The target, an antitoxin SocA-like Panacea domain-containing protein from the Terrabacteria group: MNELLNIIYYICLNYPNRDDLSNARLNKIIYLADWRNVLRRGHQVSQINWIFHHYGPFVFDIINEVSAHEDIFEVRYVPNDFGKPKQIISLRRGLNEVNPNIEDSDSIDFIIEKTKDMGFNKFIQYVYSTYPVLSSQHGETLNLITKAEEYRTNKQDY

The starting design, a 66-residue minibinder: NDEEKELFKFLLRIWQAYLAGDFEYVNEEDEELAKKFTPEEMEEIRKLLIKLKFKLFPDDFFFDFD

Structure prediction before any mutation:
Amino acid sequence: MNELLNIIYYICLNYPNRDDLSNARLNKIIYLADWRNVLRRGHQVSQINWIFHHYGPFVFDIINEVSAHEDIFEVRYVPNDFGKPKQIISLRRGLNEVNPNIEDSDSIDFIIEKTKDMGFNKFIQYVYSTYPVLSSQHGETLNLITKAEEYRTNKQDY
Amino acid sequence: NDEEKELFKFLLRIWQAYLAGDFEYVNEEDEELAKKFTPEEMEEIRKLLIKLKFKLFPDDFFFDFD
Repeated sequence: MNELLNIIYYICLNYPNRDDLSNARLNKIIYLADWRNVLRRGHQVSQINWIFHHYGPFVFDIINEVSAHEDIFEVRYVPNDFGKPKQIISLRRGLNEVNPNIEDSDSIDFIIEKTKDMGFNKFIQYVYSTYPVLSSQHGETLNLITKAEEYRTNKQDY
Repeated sequence: NDEEKELFKFLLRIWQAYLAGDFEYVNEEDEELAKKFTPEEMEEIRKLLIKLKFKLFPDDFFFDFD
């Protein structure tokens, strides 16, 4: 099932600042949408098994999906604010730009609206402020369903 | 209260800088400050961040840096 492709396509269509949509930012938007949806509905929007990487929640599944569909996606390499290359992901021209049908896309919409005007530092702090990140260590799998159960239990204790 | 919110923002910056190390972050002030803490002290900071998060921000997505 190519469900991740549709999620990536949806975000590429709907994210207003297309020059900001790096692989790193795309990973974090999908992570945040999954976390919001687990809190609201008990399941992720995606089927991604998140990992706490050096730079927060991250998986290669996303860039691998993008790279497998060069007829749909373009990857541009531009320097970031620290002089290192970042991968900007965008849709190729001439596509039929119709939103794919995404179950629970309102979680994606919420995260896009919340984050669209955040610069790098604020965006990363927003990601790091989420409970799964605060409660995990590097290299751990982030089981968001389990983290939501912990979050609800610990919230009652405070 | 506003003092606790500022403490949360400050500690979050330090914890983020500690985790990112030299490879992600070029804010020298935060990086230098993070280096002054031991791993044990950073674990205490992480626990305090969780406590403040639950106290100040009952919904995980209503956290506002402003």

The site centred on the target's Gln125, Tyr128, Ser129 and Leu134, which lay under binder helix 1. Helix 3 reached from target Leu134 toward Tyr151 and Tyr158. The loop after helix 1 met target Tyr55, and the binder's tail covered a largely hydrophobic patch around target Trp35 and Tyr126. All structures and outcomes here were computed, not measured. Each design was compared with the baseline, the best design up to that point.

Design 1, F61G, scored above the starting design and became the baseline. Binder Phe61 had packed against target Trp35, Arg36, Leu39, Phe110, Ile111 and Tyr126. Glycine only grazed this patch, while binder Phe62 gained contact with target Leu39. A more flexible tail may have settled more comfortably.

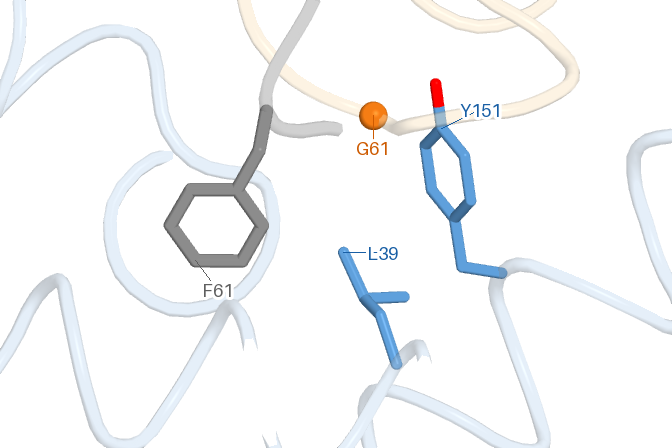
F61G near target Leu39 and Tyr151, with the old binder laid onto the new pose, the old side chain gray, the new residue orange and the target blue. In every panel, a dashed line is a polar contact in that particular model; the text goes by what most predictions agree on, which may be fewer bonds.

Design 2 combined L12V, Q16E and Y25F, and scored below the baseline. Binder Val12 no longer reached target Tyr128, and Glu16 lost target Gln125, although Phe25 added target Phe120. Binder Trp15 also lost its packing on target Tyr128, Val133 and Leu134, suggesting that helix 1 sat less snugly.

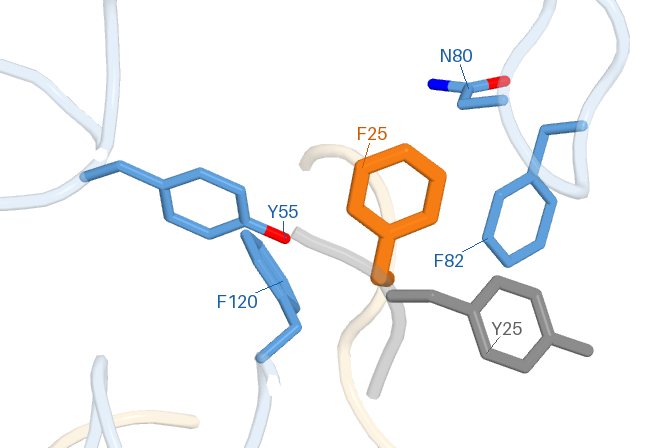
Y25F beside target Tyr55, Asn80, Phe82 and Phe120.

For design 3, with R13E, E24F and F65Y, the predicted effect was negative. Binder Tyr65 added hydrogen bonds to target Gln125 and the Tyr126 backbone, while position 13 stayed peripheral. Binder position 24 exchanged its hydrogen bond to target Tyr128 for packing on Ile124 and Tyr128, possibly a poor trade, though no edit was isolated.

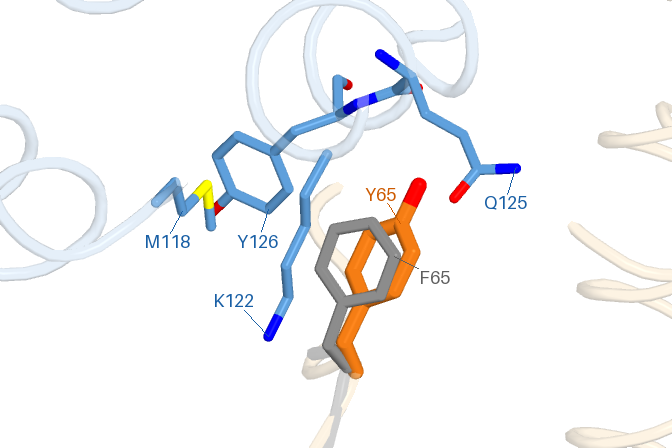
F65Y with target Lys122, Gln125 and Tyr126.

W15F, A20D and F54Y made design 4, which scored above the baseline, and all three were carried forward. Binder Ala20 had lacked a stable contact, whereas Asp20 packed on target His54 and Tyr55 and hydrogen-bonded to Tyr128, His138 and the Tyr55 backbone. A carboxylate plausibly suited this cluster of donors. Binder Tyr54 added a hydrogen bond to the backbone of target Tyr151, and the smaller Phe15 retained only target Leu134. The gain belonged to the combination.

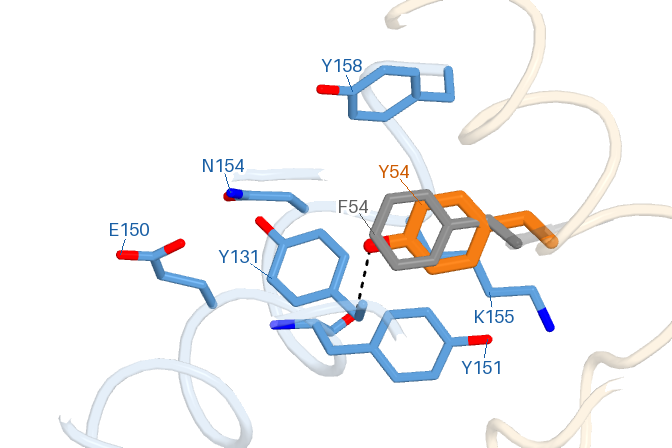
F54Y among target Tyr131, Tyr151, Asn154, Lys155 and Tyr158.

Design 5, Y25F alone, scored about level with the baseline and was not kept. Removing the hydroxyl cost a hydrogen bond to target Asn80, but the ring still packed on target Tyr55, Phe82 and Phe120, and its backbone bonded to Tyr55. The hydroxyl appeared dispensable in this setting.

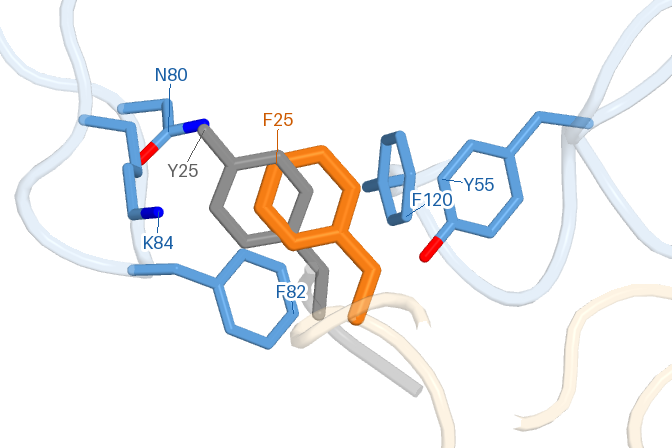
Y25F with target Tyr55, Asn80, Phe82, Lys84 and Phe120.

The predicted effect of L12V, Q16E and F37L in design 6 was positive, making it the new baseline. Binder Val12 kept leucine's partners, Glu16 held target Tyr128 but lost Ile124, and position 37 remained off the interface. Elsewhere, binder Asp22 gained packing and a hydrogen bond with target Tyr55, and Phe15 reached target Val133. L12V and Q16E had also appeared in design 2, so the accompanying residues evidently mattered.

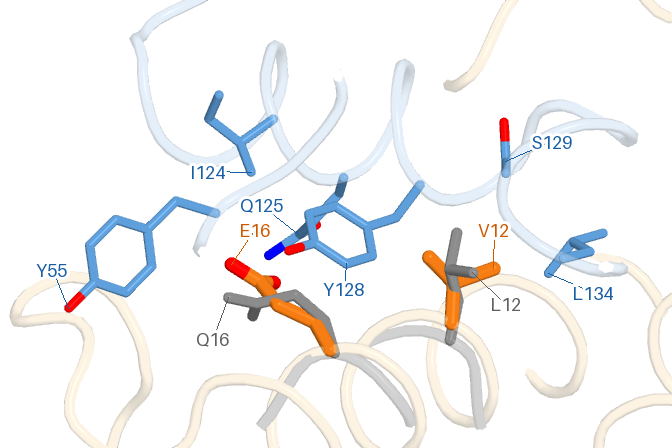
L12V and Q16E facing target Ile124, Gln125, Tyr128 and Ser129.

Design 7 introduced E16F, K47T and D66L, with an essentially neutral predicted effect, so the baseline stood. Binder Phe16 added packing on target Phe120 and Ile124, and Thr47 settled against target Tyr158. Binder Leu66 touched target Gln125 and Tyr126 but gave up aspartate's salt bridge to Lys122. Gains and losses may have cancelled.

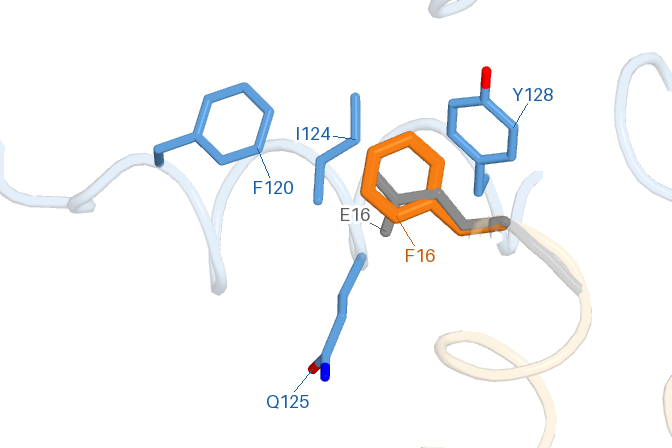
E16F near target Phe120, Ile124, Gln125 and Tyr128.

With Y25F, K51L and F57N, design 8 scored far below the baseline. No reliable complex emerged, leaving only the old contacts to interpret: binder Tyr25 around target Phe82 and Phe120, Lys51 on target Tyr158, and Phe57 just brushing target Tyr151. Since Y25F had been neutral on an earlier baseline, the other edits were likelier causes.

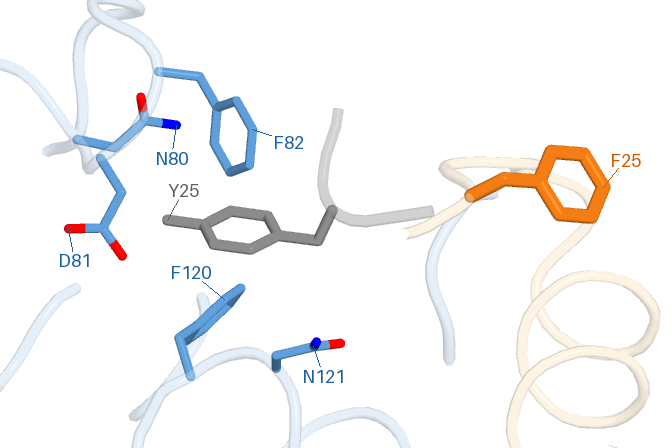
Y25F laid onto the earlier pose, near target Asp81, Phe82, Phe120 and Asn121.

Design 9 carried F15N, F63R and F65I, and the predicted effect was strongly negative. The binder could not be placed with confidence. Its Phe15 had covered target Tyr128, Val133 and Leu134, while its Phe63 and Phe65 both met target Tyr126. Replacing these rings probably disrupted packing in two regions at once.

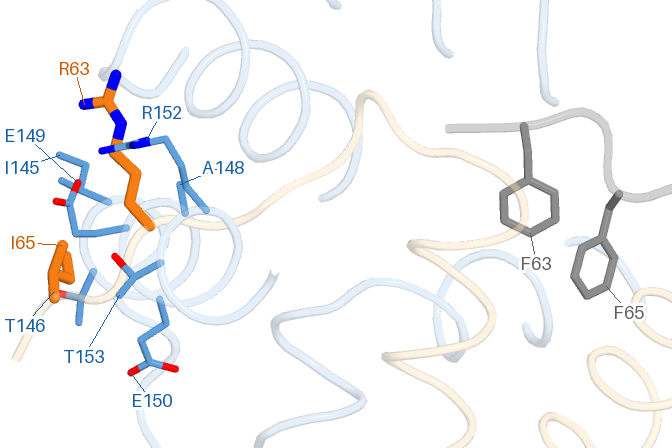
F65I and F63R laid onto the earlier pose, with target Ile145, Glu149, Glu150 and Arg152.

Design 10, the single edit L49A, scored far below the baseline. Binder Leu49 had rested against target Leu134, and the alanine variant had no dependable pose. A methyl group was presumably too short to maintain this hydrophobic contact.

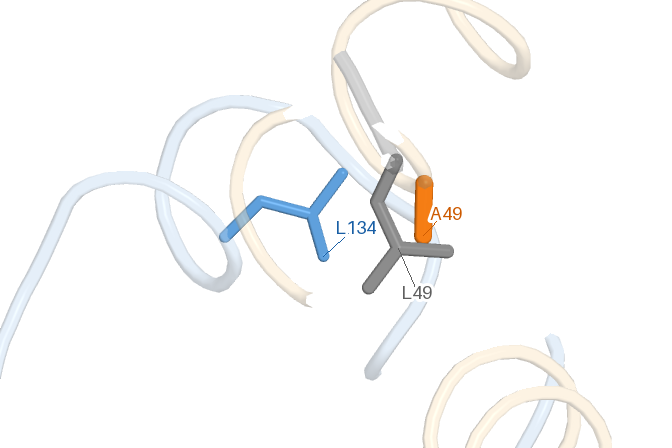
L49A laid onto the earlier pose beside target Leu134.

F8Y, in design 11, had a negative predicted effect. Binder Tyr8 still packed on target Ser129 and added a hydrogen bond to its backbone. However, binder Arg46 lost its bond to target Gln137, and Phe63 lost its hold on target Tyr126. Accommodating the hydroxyl may have cost more elsewhere than it returned locally.

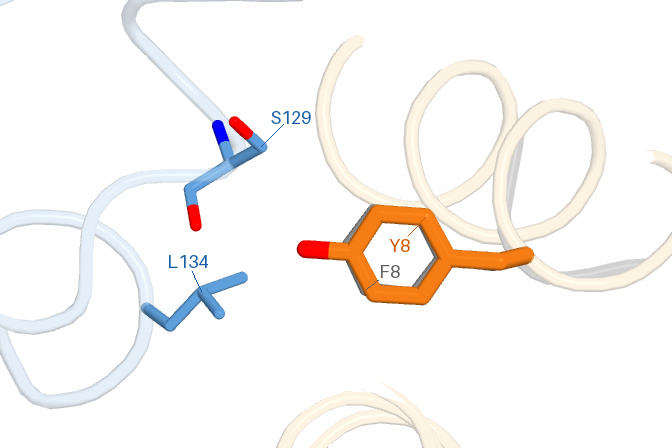
F8Y beside target Ser129 and Leu134.

Design 12 brought together D20L, E24T and Y25N, and scored far below the baseline. Binder Leu20 lacked aspartate's hydrogen bonds to target Tyr55, Tyr128 and His138. Binder Thr24 made no lasting contact where glutamate had engaged target Asn80, Phe82 and Lys84, and Asn25 replaced ring packing with a backbone bond to target Asn121. The loop seemed to have lost both its polar and its aromatic fit.

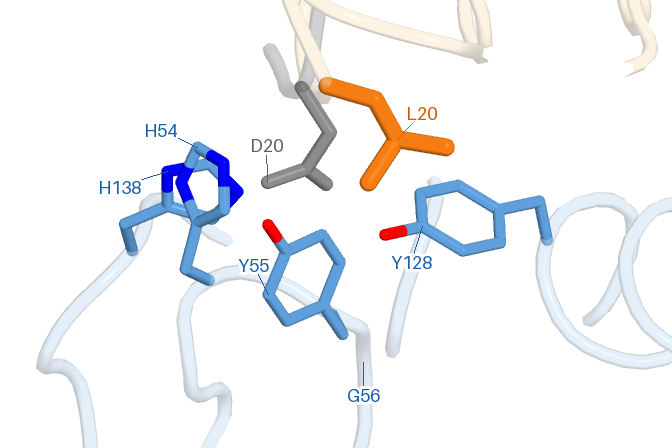
D20L among target His54, Tyr55, Tyr128 and His138.

For L19R, F57R and D66T in design 13, the predicted effect was large and negative. The pose was too uncertain to read. Previously, binder Leu19 had packed on target Phe52, Phe57 had grazed target Tyr151, and Asp66 had paired with target Lys122. Design 7 had tolerated losing that salt bridge, so placing arginines at hydrophobic positions was the likelier problem.

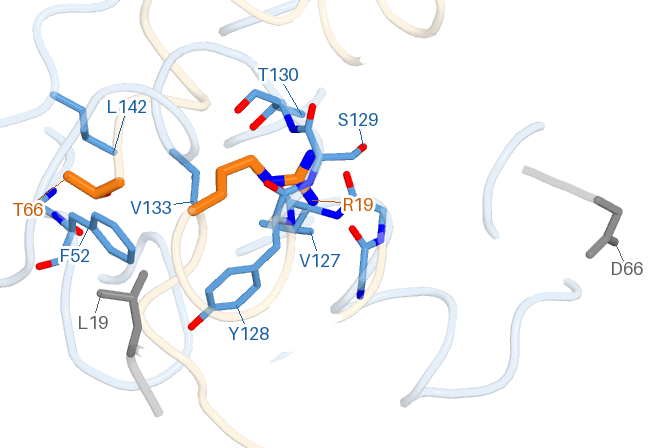
L19R and D66T laid onto the earlier pose, with target Phe52, Gln125, Tyr126 and Tyr128.

Design 14, L19I, scored below the baseline. Binder Ile19 kept target Phe52 and added Tyr128 and His138, but binder Asp22 lost target Tyr55 and binder Phe23 lost target Ile124. Branching closer to the backbone may have displaced the adjoining loop.

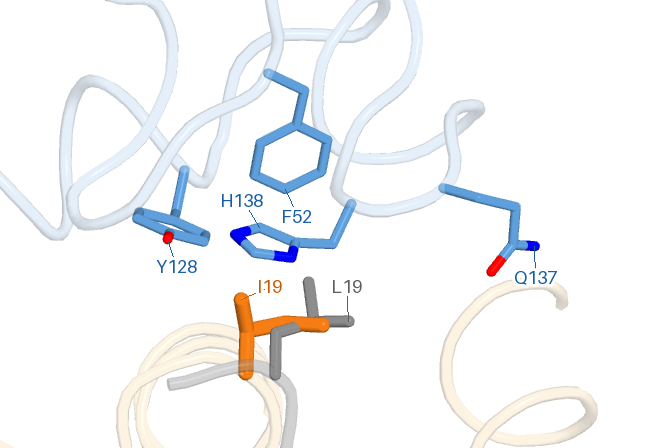
L19I near target Phe52, Tyr128 and His138.

In design 15, the predicted effect of E24G was negative. Binder Glu24 had formed a salt bridge with target Lys84, hydrogen-bonded to Asn80 and packed on Phe82. Glycine merely skimmed the surface, and binder Asp22 and Phe23 lost contacts too. The glutamate probably helped to position the whole loop.

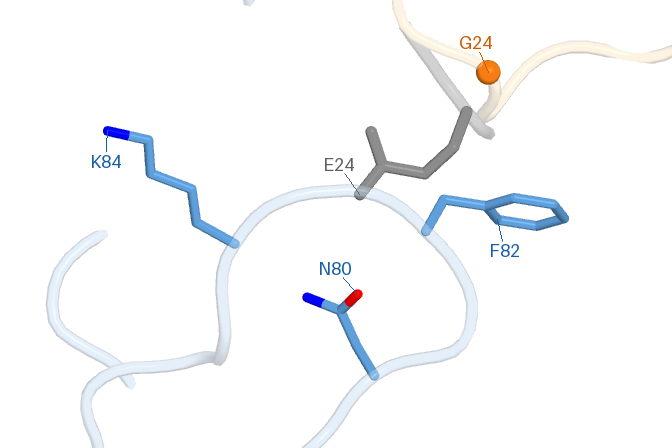
E24G with target Asn80, Phe82 and Lys84.

Design 16, K47F, scored far below the baseline and yielded no trustworthy pose. Binder Lys47 had made only glancing contact with target Tyr158, and threonine had been tolerated there in design 7. The contacts did not explain so large a drop.

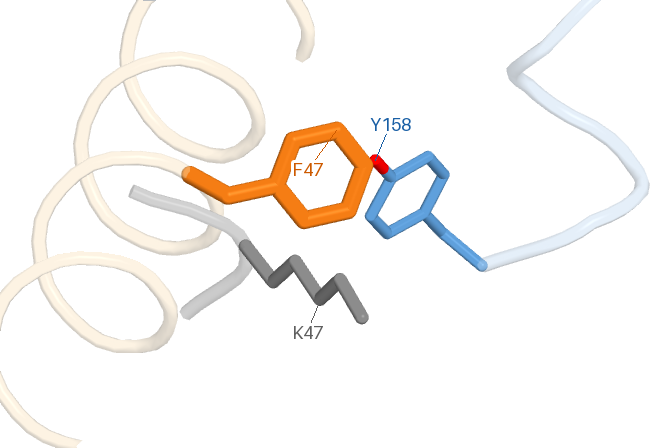
K47F laid onto the earlier pose beside target Tyr158.

R46L gave design 17 a strongly negative predicted effect, with the binder's placement unresolved. Binder Arg46 had hydrogen-bonded to target Gln137 and the backbones of Leu134 and Ser136. Leucine had neither the reach nor the side-chain donors for those bonds, a likely reason for the drop.

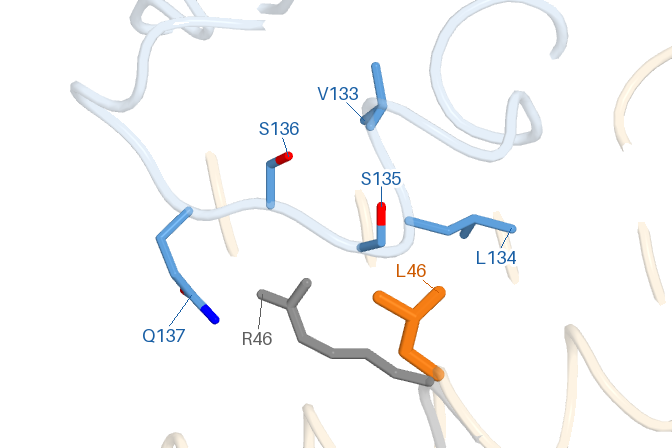
R46L laid onto the earlier pose, near target Leu134, Ser136 and Gln137.

Design 18, with D22G, L49A and Y54F, scored below the baseline. Binder Gly22 lost target Tyr55, and Ala49 scarcely reached target Leu134. Binder Phe54 kept its packing but lost the hydrogen bonds to the backbones of target Tyr151 and Lys155. The decline was smaller than with L49A alone, perhaps because binder Phe8 now packed on target Leu134.

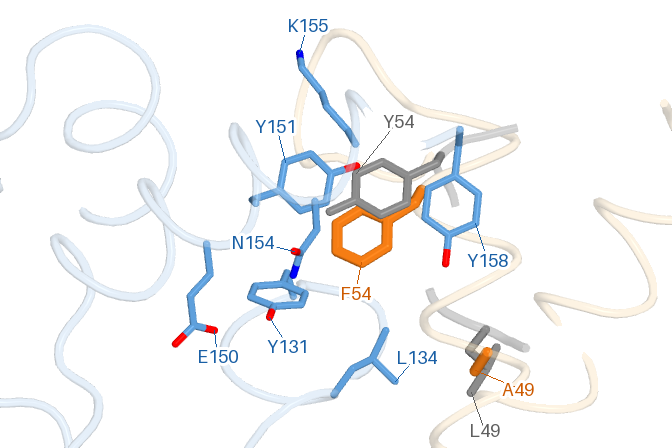
Y54F and L49A with target Tyr131, Leu134, Tyr151, Lys155 and Tyr158.

The best overall was design 6, which carried L12V, W15F, Q16E, A20D, F37L, F54Y and F61G. It scored far above the starting design, and its interface was predicted with confidence.

Its sequence: NDEEKELFKFLVRIFEAYLDGDFEYVNEEDEELAKKLTPEEMEEIRKLLIKLKYKLFPDDGFFDFD

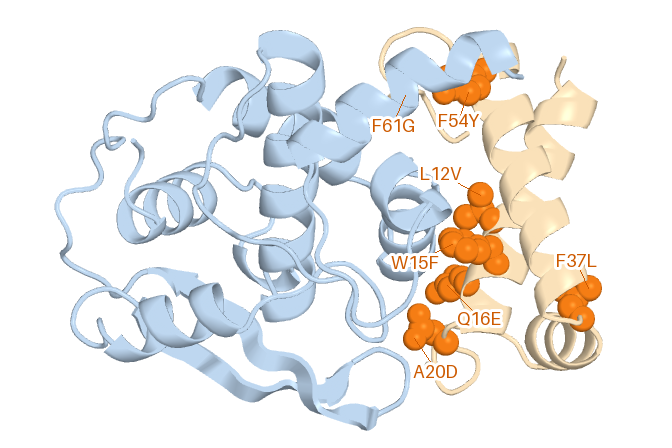
The final complex, with the target pale blue, the binder pale orange and side chains that differ from the start as orange spheres.

On binder helix 3, the predictions favored a long hydrogen-bond donor, Arg46, and a substantial aliphatic side chain, Leu49, both directed at the region around target Leu134. In the binder loop, they favored acidic Glu24 opposite target Lys84. Single edits supported each of these, along with Phe8 over tyrosine and Leu19 over isoleucine.

Grouped edits gave more tentative support to binder Asp20 and Asp22 around target Tyr55, aromatic rings at binder positions 15 and 25, and Tyr54 beside target Tyr151. The favored tail had glycine at position 61, with Phe62 covering the patch around target Trp35, and Phe63 and Phe65 meeting target Tyr126.

The predictions argued against shortening binder Leu49, removing the polar groups of Arg46 or Glu24, placing phenylalanine at position 47, or replacing several hydrophobic residues with polar ones at once. They also disfavored edits that gained a local contact while loosening established contacts elsewhere.